Researcher: The site on this Ralstonia DUF3617 domain-containing protein mixes aromatic and aliphatic side chains with charged and polar ones. How does a binder cover the greasy surface without stripping water from polar groups and leaving them unpartnered?

The target sequence is MKLWWSGMVLAGLAGLAACAQAQALTPGLWEGQVSFSVNGKPVAVPDEQGRSRTSVMHTDCLAAKDTADVRSTFERSFARDMPGCRITRWSHTLGTLKVAVSCDGTHTGGAGTMEASGPLSSTRFDIAGTSHVQHPQFGPMTSGFRYQGRYLGACKS

The starting design, an 88-residue minibinder, is GRLTREQQREEAEFAFFLAGDFQRFYRLFSRKPFSSRRLRRFRIAIARAALEDVLERAGDVDEEEIEENMEEIEEELDEDVEEHERRR

This is the structural model for those sequences.
């Protein structure tokens, strides 16, 4: 008796697994606005002209390969730049993105967590994030950002 | 009280961690990273705010001590910028 069909049939069907639904942005021209805080106090940071601002604006042309799967783009950037950190939550339900990250502190100078959430659609987002670090001398400290984006249309040049 | 050298280094590392979270979210929605100079100035602003908050909670705000600590933080940031530019 030869069982030459069982393994091939199951393996063949497994190769057609449904793709997970990705969160996508519309590729094109976007306007972004970001602000920062430390322990609840706004912080002025330099804009492109070197002026101190509590909120800074930018525009950027986003390509399809970077907008088709927001999670994958985020994960690639994170894995390269922050070893010892990992995503512990990623969800997008009813138009709201929620993200959590945990860092063990071996490569970042301190253990900590980051949480971010807010509305995200193909043409707009408004994400607020908070990082929490337990400083060995000064106790708990937090930082925050708010990052808003809106689609403006096709990129020009 | 005053920050020791080790505490100053720990504050610089903390400021890098805080700035790193922003840069990663900024990169998600922007293809243009902060220039090295703009990123440095951003990190300095965050580090100063954190240091001021720490000294205020300790009840010992001293502008000269803040400036001395900021000089060491800025030196560490300059070393990081130089190394990053070499590696491209």
């Amino acid at each position: 008796m030869k069982l030459w069909w069982s393994g091939m049939v199951l393996a063949g069907l497994a190769g057609l697994a449904a793709c997970a639904q990705a969160q996508a942005l519309t590729p094109g021209l976007w306007e972004g606005q970001v602000s920062f805080s430390v322990n609840g106090k706004p912080v002025a940071v330099p804009d492109e002209q070197g002026r101190s601002r509590t909120s800074v604006m930018h525009t950027d042309c986003l390509a399809a390969k970077d907008t088709a799967d927001v999670r994958s783009t985020f994960e690639r950037s994170f894995a390269r730049d922050m070893p010892g950190c990992r995503i512990t939550r990623w969800s997008h339900t009813l138009g709201t993105l929620k993200v959590a990250v945990s860092c063990d502190g071996t490569h970042t100078g301190g253990a900590g967590t980051m949480e971010a959430s807010g509305p995200l659609s193909s043409t707009r987002f408004d994400i607020a994030g908070t990082s929490h670090v337990q400083h060995p001398q000064f106790g708990p400290m937090t930082s925050g950002f708010r990052y808003q984006g809106r689609y403006l249309g096709a990129c020009k040049s | 009280g005053r920050l020791t050298r080790e505490q100053q280094r720990e504050e610089a590392e903390f400021a890098f961690f805080l700035a790193g979270d922003f840069q990663r979210f900024y990169r998600l929605f922007s293809r243009k990273p902060f220039s090295s100079r703009r990123l440095r100035r951003f990190r300095i602003a965050i580090a100063r705010a954190a240091l001021e908050d720490v000294l205020e909670r300790a009840g010992d705000v001293d502008e000269e001590e803040i400036e001395e600590n900021m000089e060491e933080i800025e030196e560490e940031l300059d070393e990081d910028v130089e190394e990053h530019e070499r590696r491209r």

Modeller: It meets the site mainly through helices 1 and 2 and the loop between them. All structures and binding effects here are inferred by computation, not measured. Each variant is compared with the template, the best design so far.

Researcher: What about Glu10→Asp + Arg24→Phe, in helix 1?

Modeller: Glu10 grazes target His135 and Gln137. Arg24 lies against target Phe78, Asp81 and Met82, hydrogen-bonding to the Asp81 backbone. Predicted affinity is about the same, so the template stays. Asp10 has no steady partner, and Phe24 meets target Phe74 and Phe78. Aromatic packing may offset the lost bond, but the two edits cannot be separated.

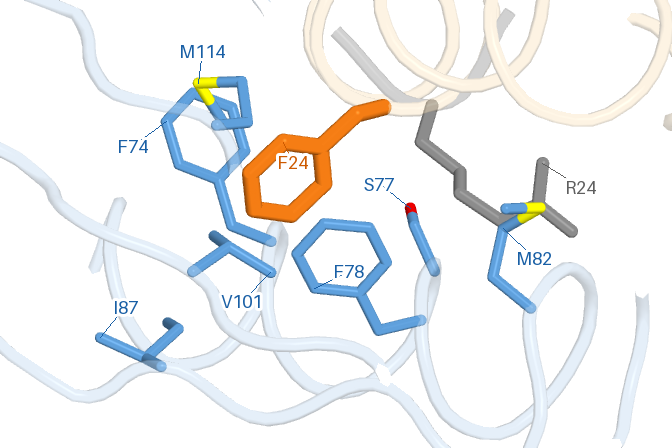
Arg24→Phe near target Phe74, Phe78 and Met82, with the old side chain gray, the new one orange and target residues blue. Here and below, any dashes link polar atoms that lie close in one sampled model; the discussion ignores those that don't recur across predictions.

Researcher: And Ala50→Leu, in helix 2?

Modeller: Ala50 just reaches target Val38 and Met141. The predicted effect is neutral. Leucine settles against both, but binder Ile46 loses target Val38 and Val43, so one contact may simply replace another.

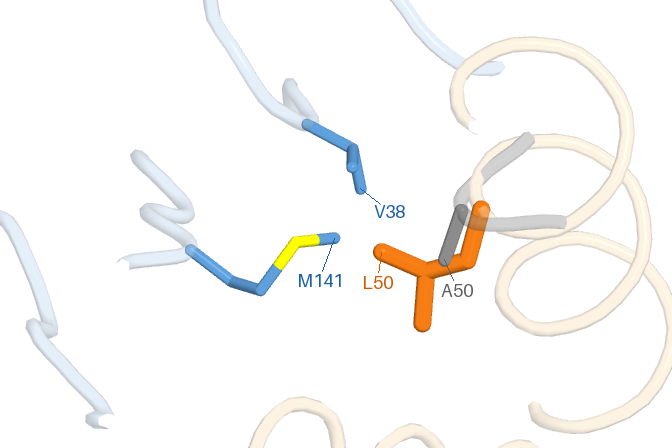
Ala50→Leu beside target Val38 and Met141.

Researcher: What does Leu18→Ala do?

Modeller: Leu18, in helix 1, rests on target Ser143. Predicted binding hardly changes. Alanine only brushes that serine, and binder Phe14 loses target His135. Leucine against a small polar residue apparently adds little to this template.

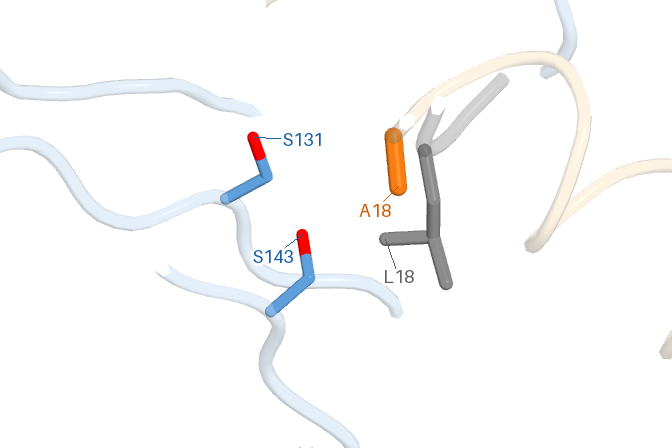
Leu18→Ala beside target Ser131 and Ser143.

Researcher: How about Phe14→Asp, one turn away?

Modeller: Phe14 sits against target Val133, His135 and Met141. The variant is predicted to bind about as well. Aspartate keeps only a faint contact with Val133, and binder Gln7 loses its packing with target Gln137. The contacts do not explain why removing the ring is tolerated.

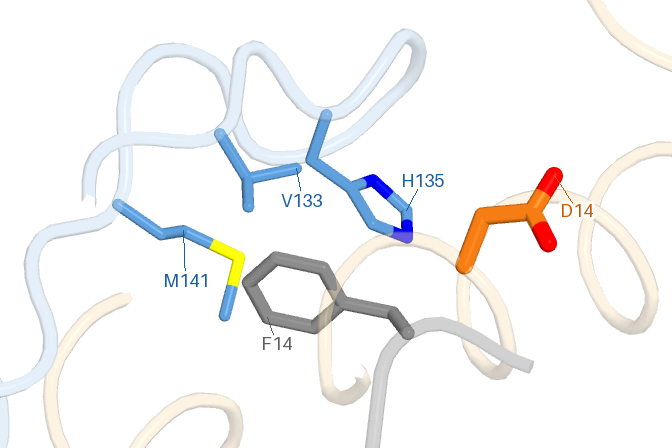
Phe14→Asp beside target Val133, His135 and Met141.

Researcher: What happens with Phe22→Trp + Ser30→Ile?

Modeller: Both are in helix 1, where Phe22 contacts target Val34 and Phe36, and Ser30 hydrogen-bonds to target Asp60. Predicted affinity stays roughly level. Tryptophan instead meets target Met114, Gly129, Thr130 and Phe145 and bonds to Ser131, while isoleucine touches His58, Asp60 and Tyr147. These gains may merely balance the interactions given up.

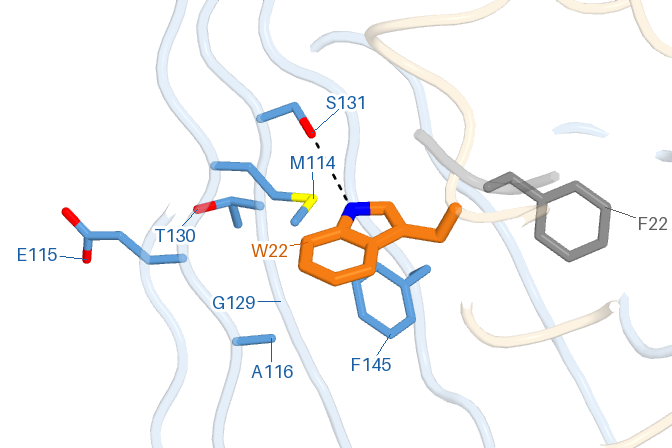
Phe22→Trp with target Met114, Ser131 and Phe145.

Researcher: And Ala50→Gly?

Modeller: This removes the methyl group that grazes target Val38 and Met141. The predicted effect is negligible. Glycine remains marginally in touch with both. Since leucine is also neutral, size seems to matter little here.

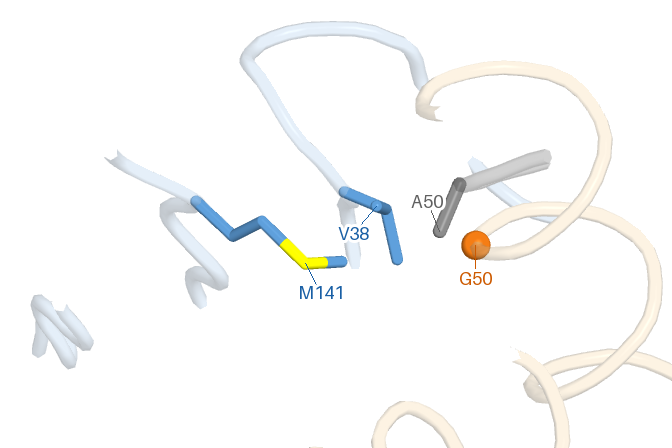
Ala50→Gly beside target Val38 and Met141.

Researcher: What about a charge reversal, Glu11→Lys?

Modeller: Glu11, in helix 1, hydrogen-bonds to target His135 and leans on Phe138. Predicted binding is much the same. Lysine loses the bond but lies along target Phe138 and Met141, suggesting that no particular charge is required.

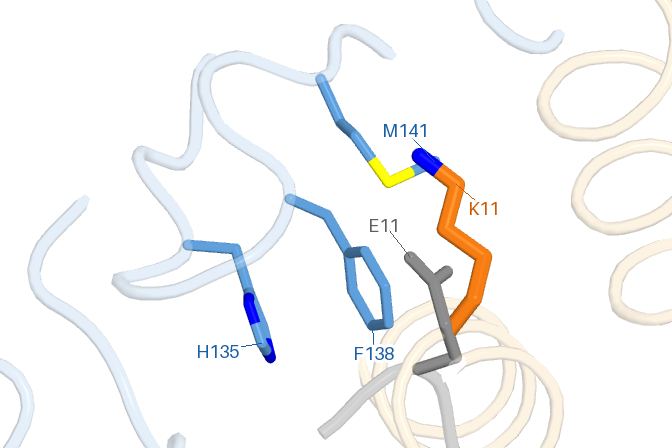
Glu11→Lys with target His135, Phe138 and Met141.

Researcher: And Tyr26→Val?

Modeller: Tyr26, in helix 1, rests against target His58. Predicted affinity is essentially unchanged, so the starting design remains the template. Valine scarcely reaches target Val34 and Tyr147, but binder Pro33 picks up His58, which may compensate.

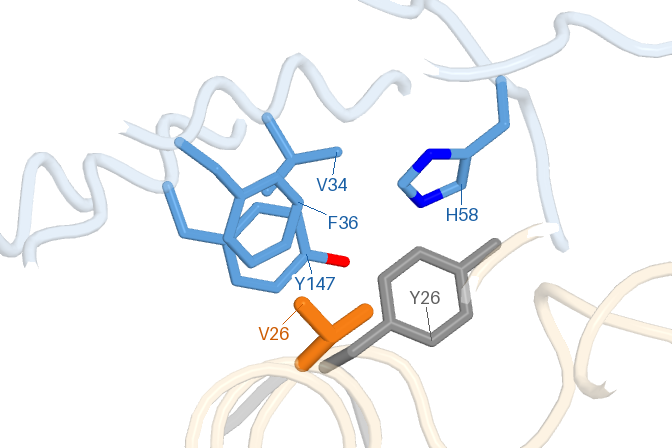
Tyr26→Val with target Val34, His58 and Tyr147.

Researcher: What does Ala45→Leu do?

Modeller: Ala45, in helix 2, skims a target loop at Val43, Ala44 and Val45. The variant is predicted to bind far better and becomes the template. Leucine presses against target Ala44. Binder Phe34 and Arg38 gain packing with target Val45 and Pro46 respectively, and binder Glu10 bonds to target Gln137, although binder Ile46 and Ala49 lose some contacts. The larger hydrophobic side chain plausibly seats this loop more snugly.

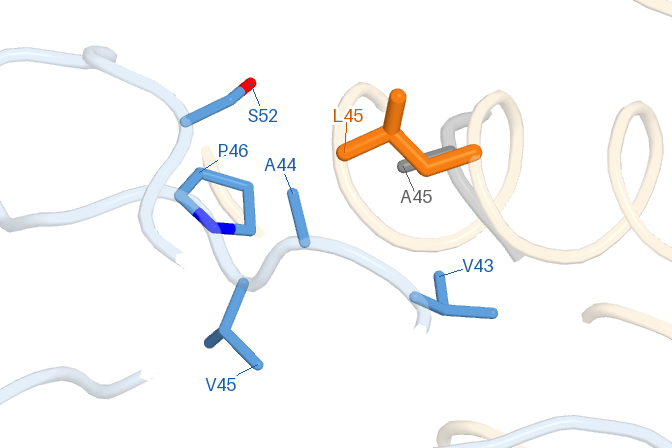
Ala45→Leu with target Val43, Ala44, Val45 and Pro46.

Researcher: How about Glu10→Ala?

Modeller: In this template Glu10 touches target Pro136 besides bonding to Gln137. Predicted affinity increases, and the edit is kept. Alanine lies against Gln137 and makes a backbone hydrogen bond to target His135, while binder Gln7 gains target Phe138. A small, uncharged residue may fit this loop more easily. Aspartate, which retains the charge, shows no such benefit, though in another template and alongside another edit.

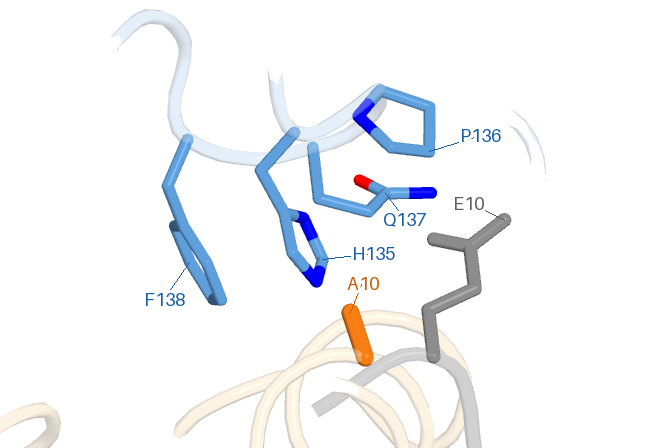
Glu10→Ala with target His135, Pro136, Gln137 and Phe138.

Researcher: And Phe34→Ile?

Modeller: Phe34, in the binder's connecting loop, contacts target Val45. The predicted effect is strongly negative, so phenylalanine stays. Isoleucine finds no stable contact. Binder Phe22 also loses target Phe145, and binder Phe25 trades target Val99 and Ala116 for Tyr147. The shorter, branched side chain probably cannot span the gap, and may unsettle packing along helix 1.

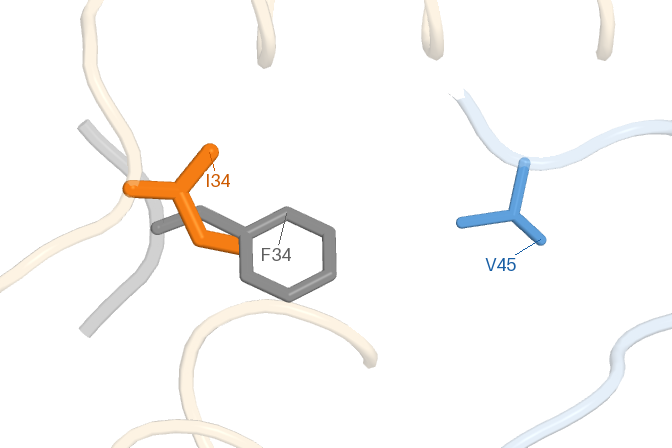
Phe34→Ile beside target Val45.

Researcher: What happens with Arg27→Lys?

Modeller: Arg27, in helix 1, has no lasting target contact in this template. Predicted affinity holds about steady, and arginine stays. Lysine sits near the like charge of target Arg80, so exchanging one cation for another presumably changes little.

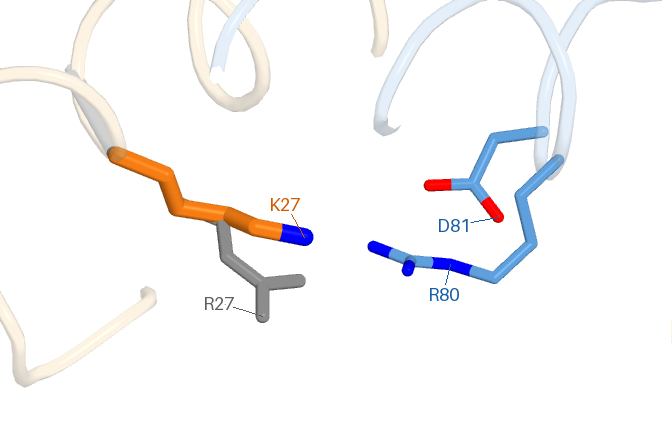
Arg27→Lys near target Arg80 and Asp81.

Researcher: What about Phe14→Tyr?

Modeller: Phe14 now lies among target Val38, His135 and Met141. The variant is predicted to bind far worse and is set aside. Tyrosine keeps the same neighbours, so the contacts offer little explanation. Burying an unpartnered hydroxyl could be costly, but aspartate is tolerated here in the starting design. Any penalty for polarity would have to depend on the newer template, where this position also meets Val38.

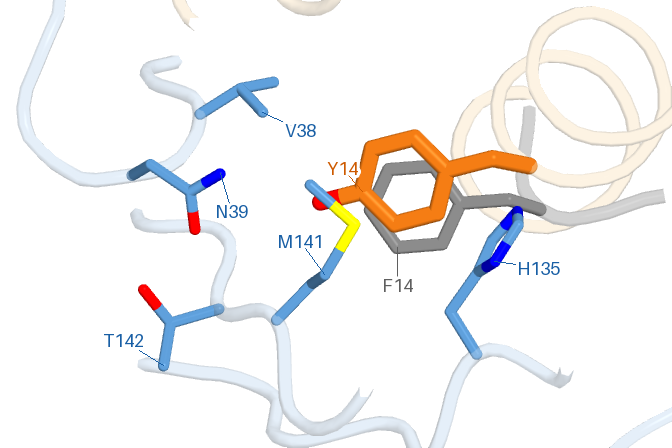
Phe14→Tyr with target Val38, His135 and Met141.

Researcher: And Leu18→Ala on the current template?

Modeller: Leu18 still rests on target Ser143. The predicted effect is positive, and the edit is carried forward. Alanine only brushes target Phe36 and Ser143, but binder Phe14 gains target Thr142 and binder Leu28 regains target Thr73. Less bulk may let helix 1 settle. The same edit is neutral in the starting design, so its value appears to depend on context.

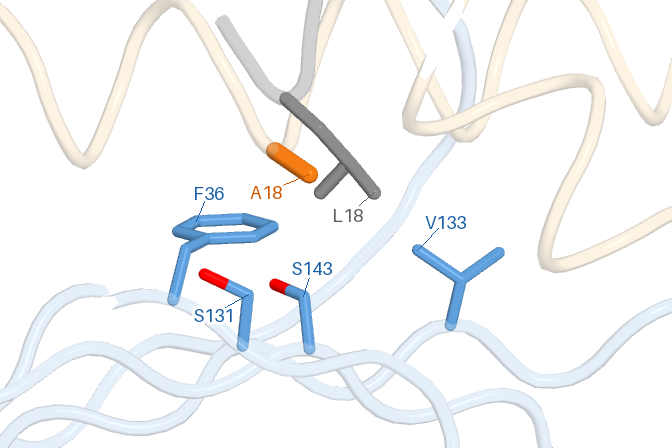
Leu18→Ala with target Phe36, Ser131, Val133 and Ser143.

Researcher: What does Asp21→Ile + Arg31→Gly do?

Modeller: Asp21, in helix 1, touches target Met114 and hydrogen-bonds to Ser131. Arg31, in the connecting loop, lies against target Asp60 and Cys61. Predicted affinity increases, and both edits enter the template. Isoleucine nestles among target Phe78, Met82 and Met114, while glycine just grazes Leu62. Binder Arg24 gains packing with target Phe74, Ser77 and Asp81. Replacing a carboxylate in greasy surroundings is a plausible reason, but neither edit appears alone, so the credit belongs to the pair.

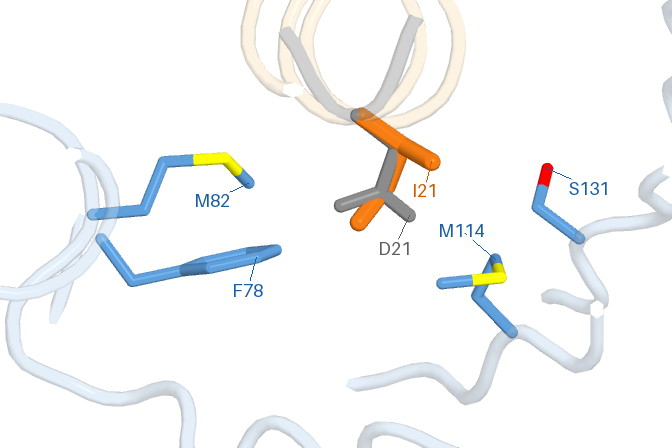
Asp21→Ile with target Phe78, Met82, Met114 and Ser131.

Researcher: Which design is best overall?

Modeller: The one carrying Glu10→Ala + Leu18→Ala + Asp21→Ile + Arg31→Gly + Ala45→Leu. It is predicted to bind far better than the start, and its interface is modelled with confidence.

Its sequence is GRLTREQQRAEAEFAFFAAGIFQRFYRLFSGKPFSSRRLRRFRILIARAALEDVLERAGDVDEEEIEENMEEIEEELDEDVEEHERRR

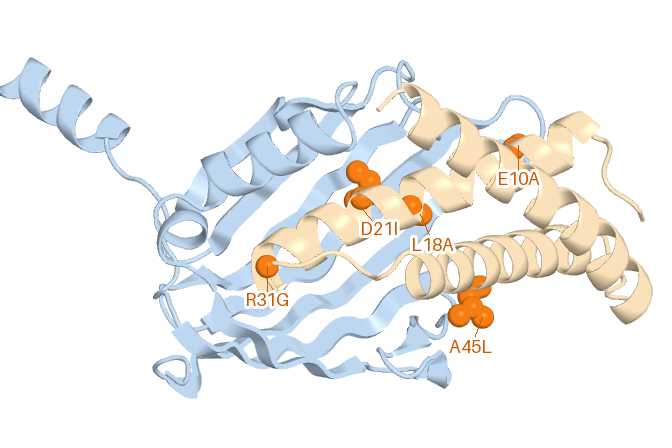
The final complex, with the target pale blue, the binder pale orange and side chains that differ from the start as orange spheres.

Researcher: So what does this target want from a binder?

Modeller: The predictions favor a hydrophobic face on helix 1, where binder Phe14, Phe17, Phe22, Phe25, Leu28 and Phe29 cover the target's strands and helix. Ile21 joins that face, with support only in combination with Gly31. They also favor leucine at binder position 45 and phenylalanine at 34, against target Ala44 and Val45. With Leu45 in place, alanine is preferred at 10 and then at 18. Around this core, binder Arg24 pairs with target Asp81, and binder Asp53 and Glu56 with target Lys41.

The edits to avoid are Phe34→Ile and Phe14→Tyr, which look conservative yet sharply lower predicted affinity in a template carrying Leu45 and Ala10. The substitutions at binder positions 11, 26, 27 and 50 make little predicted difference, although tolerance in one template may not carry over to another.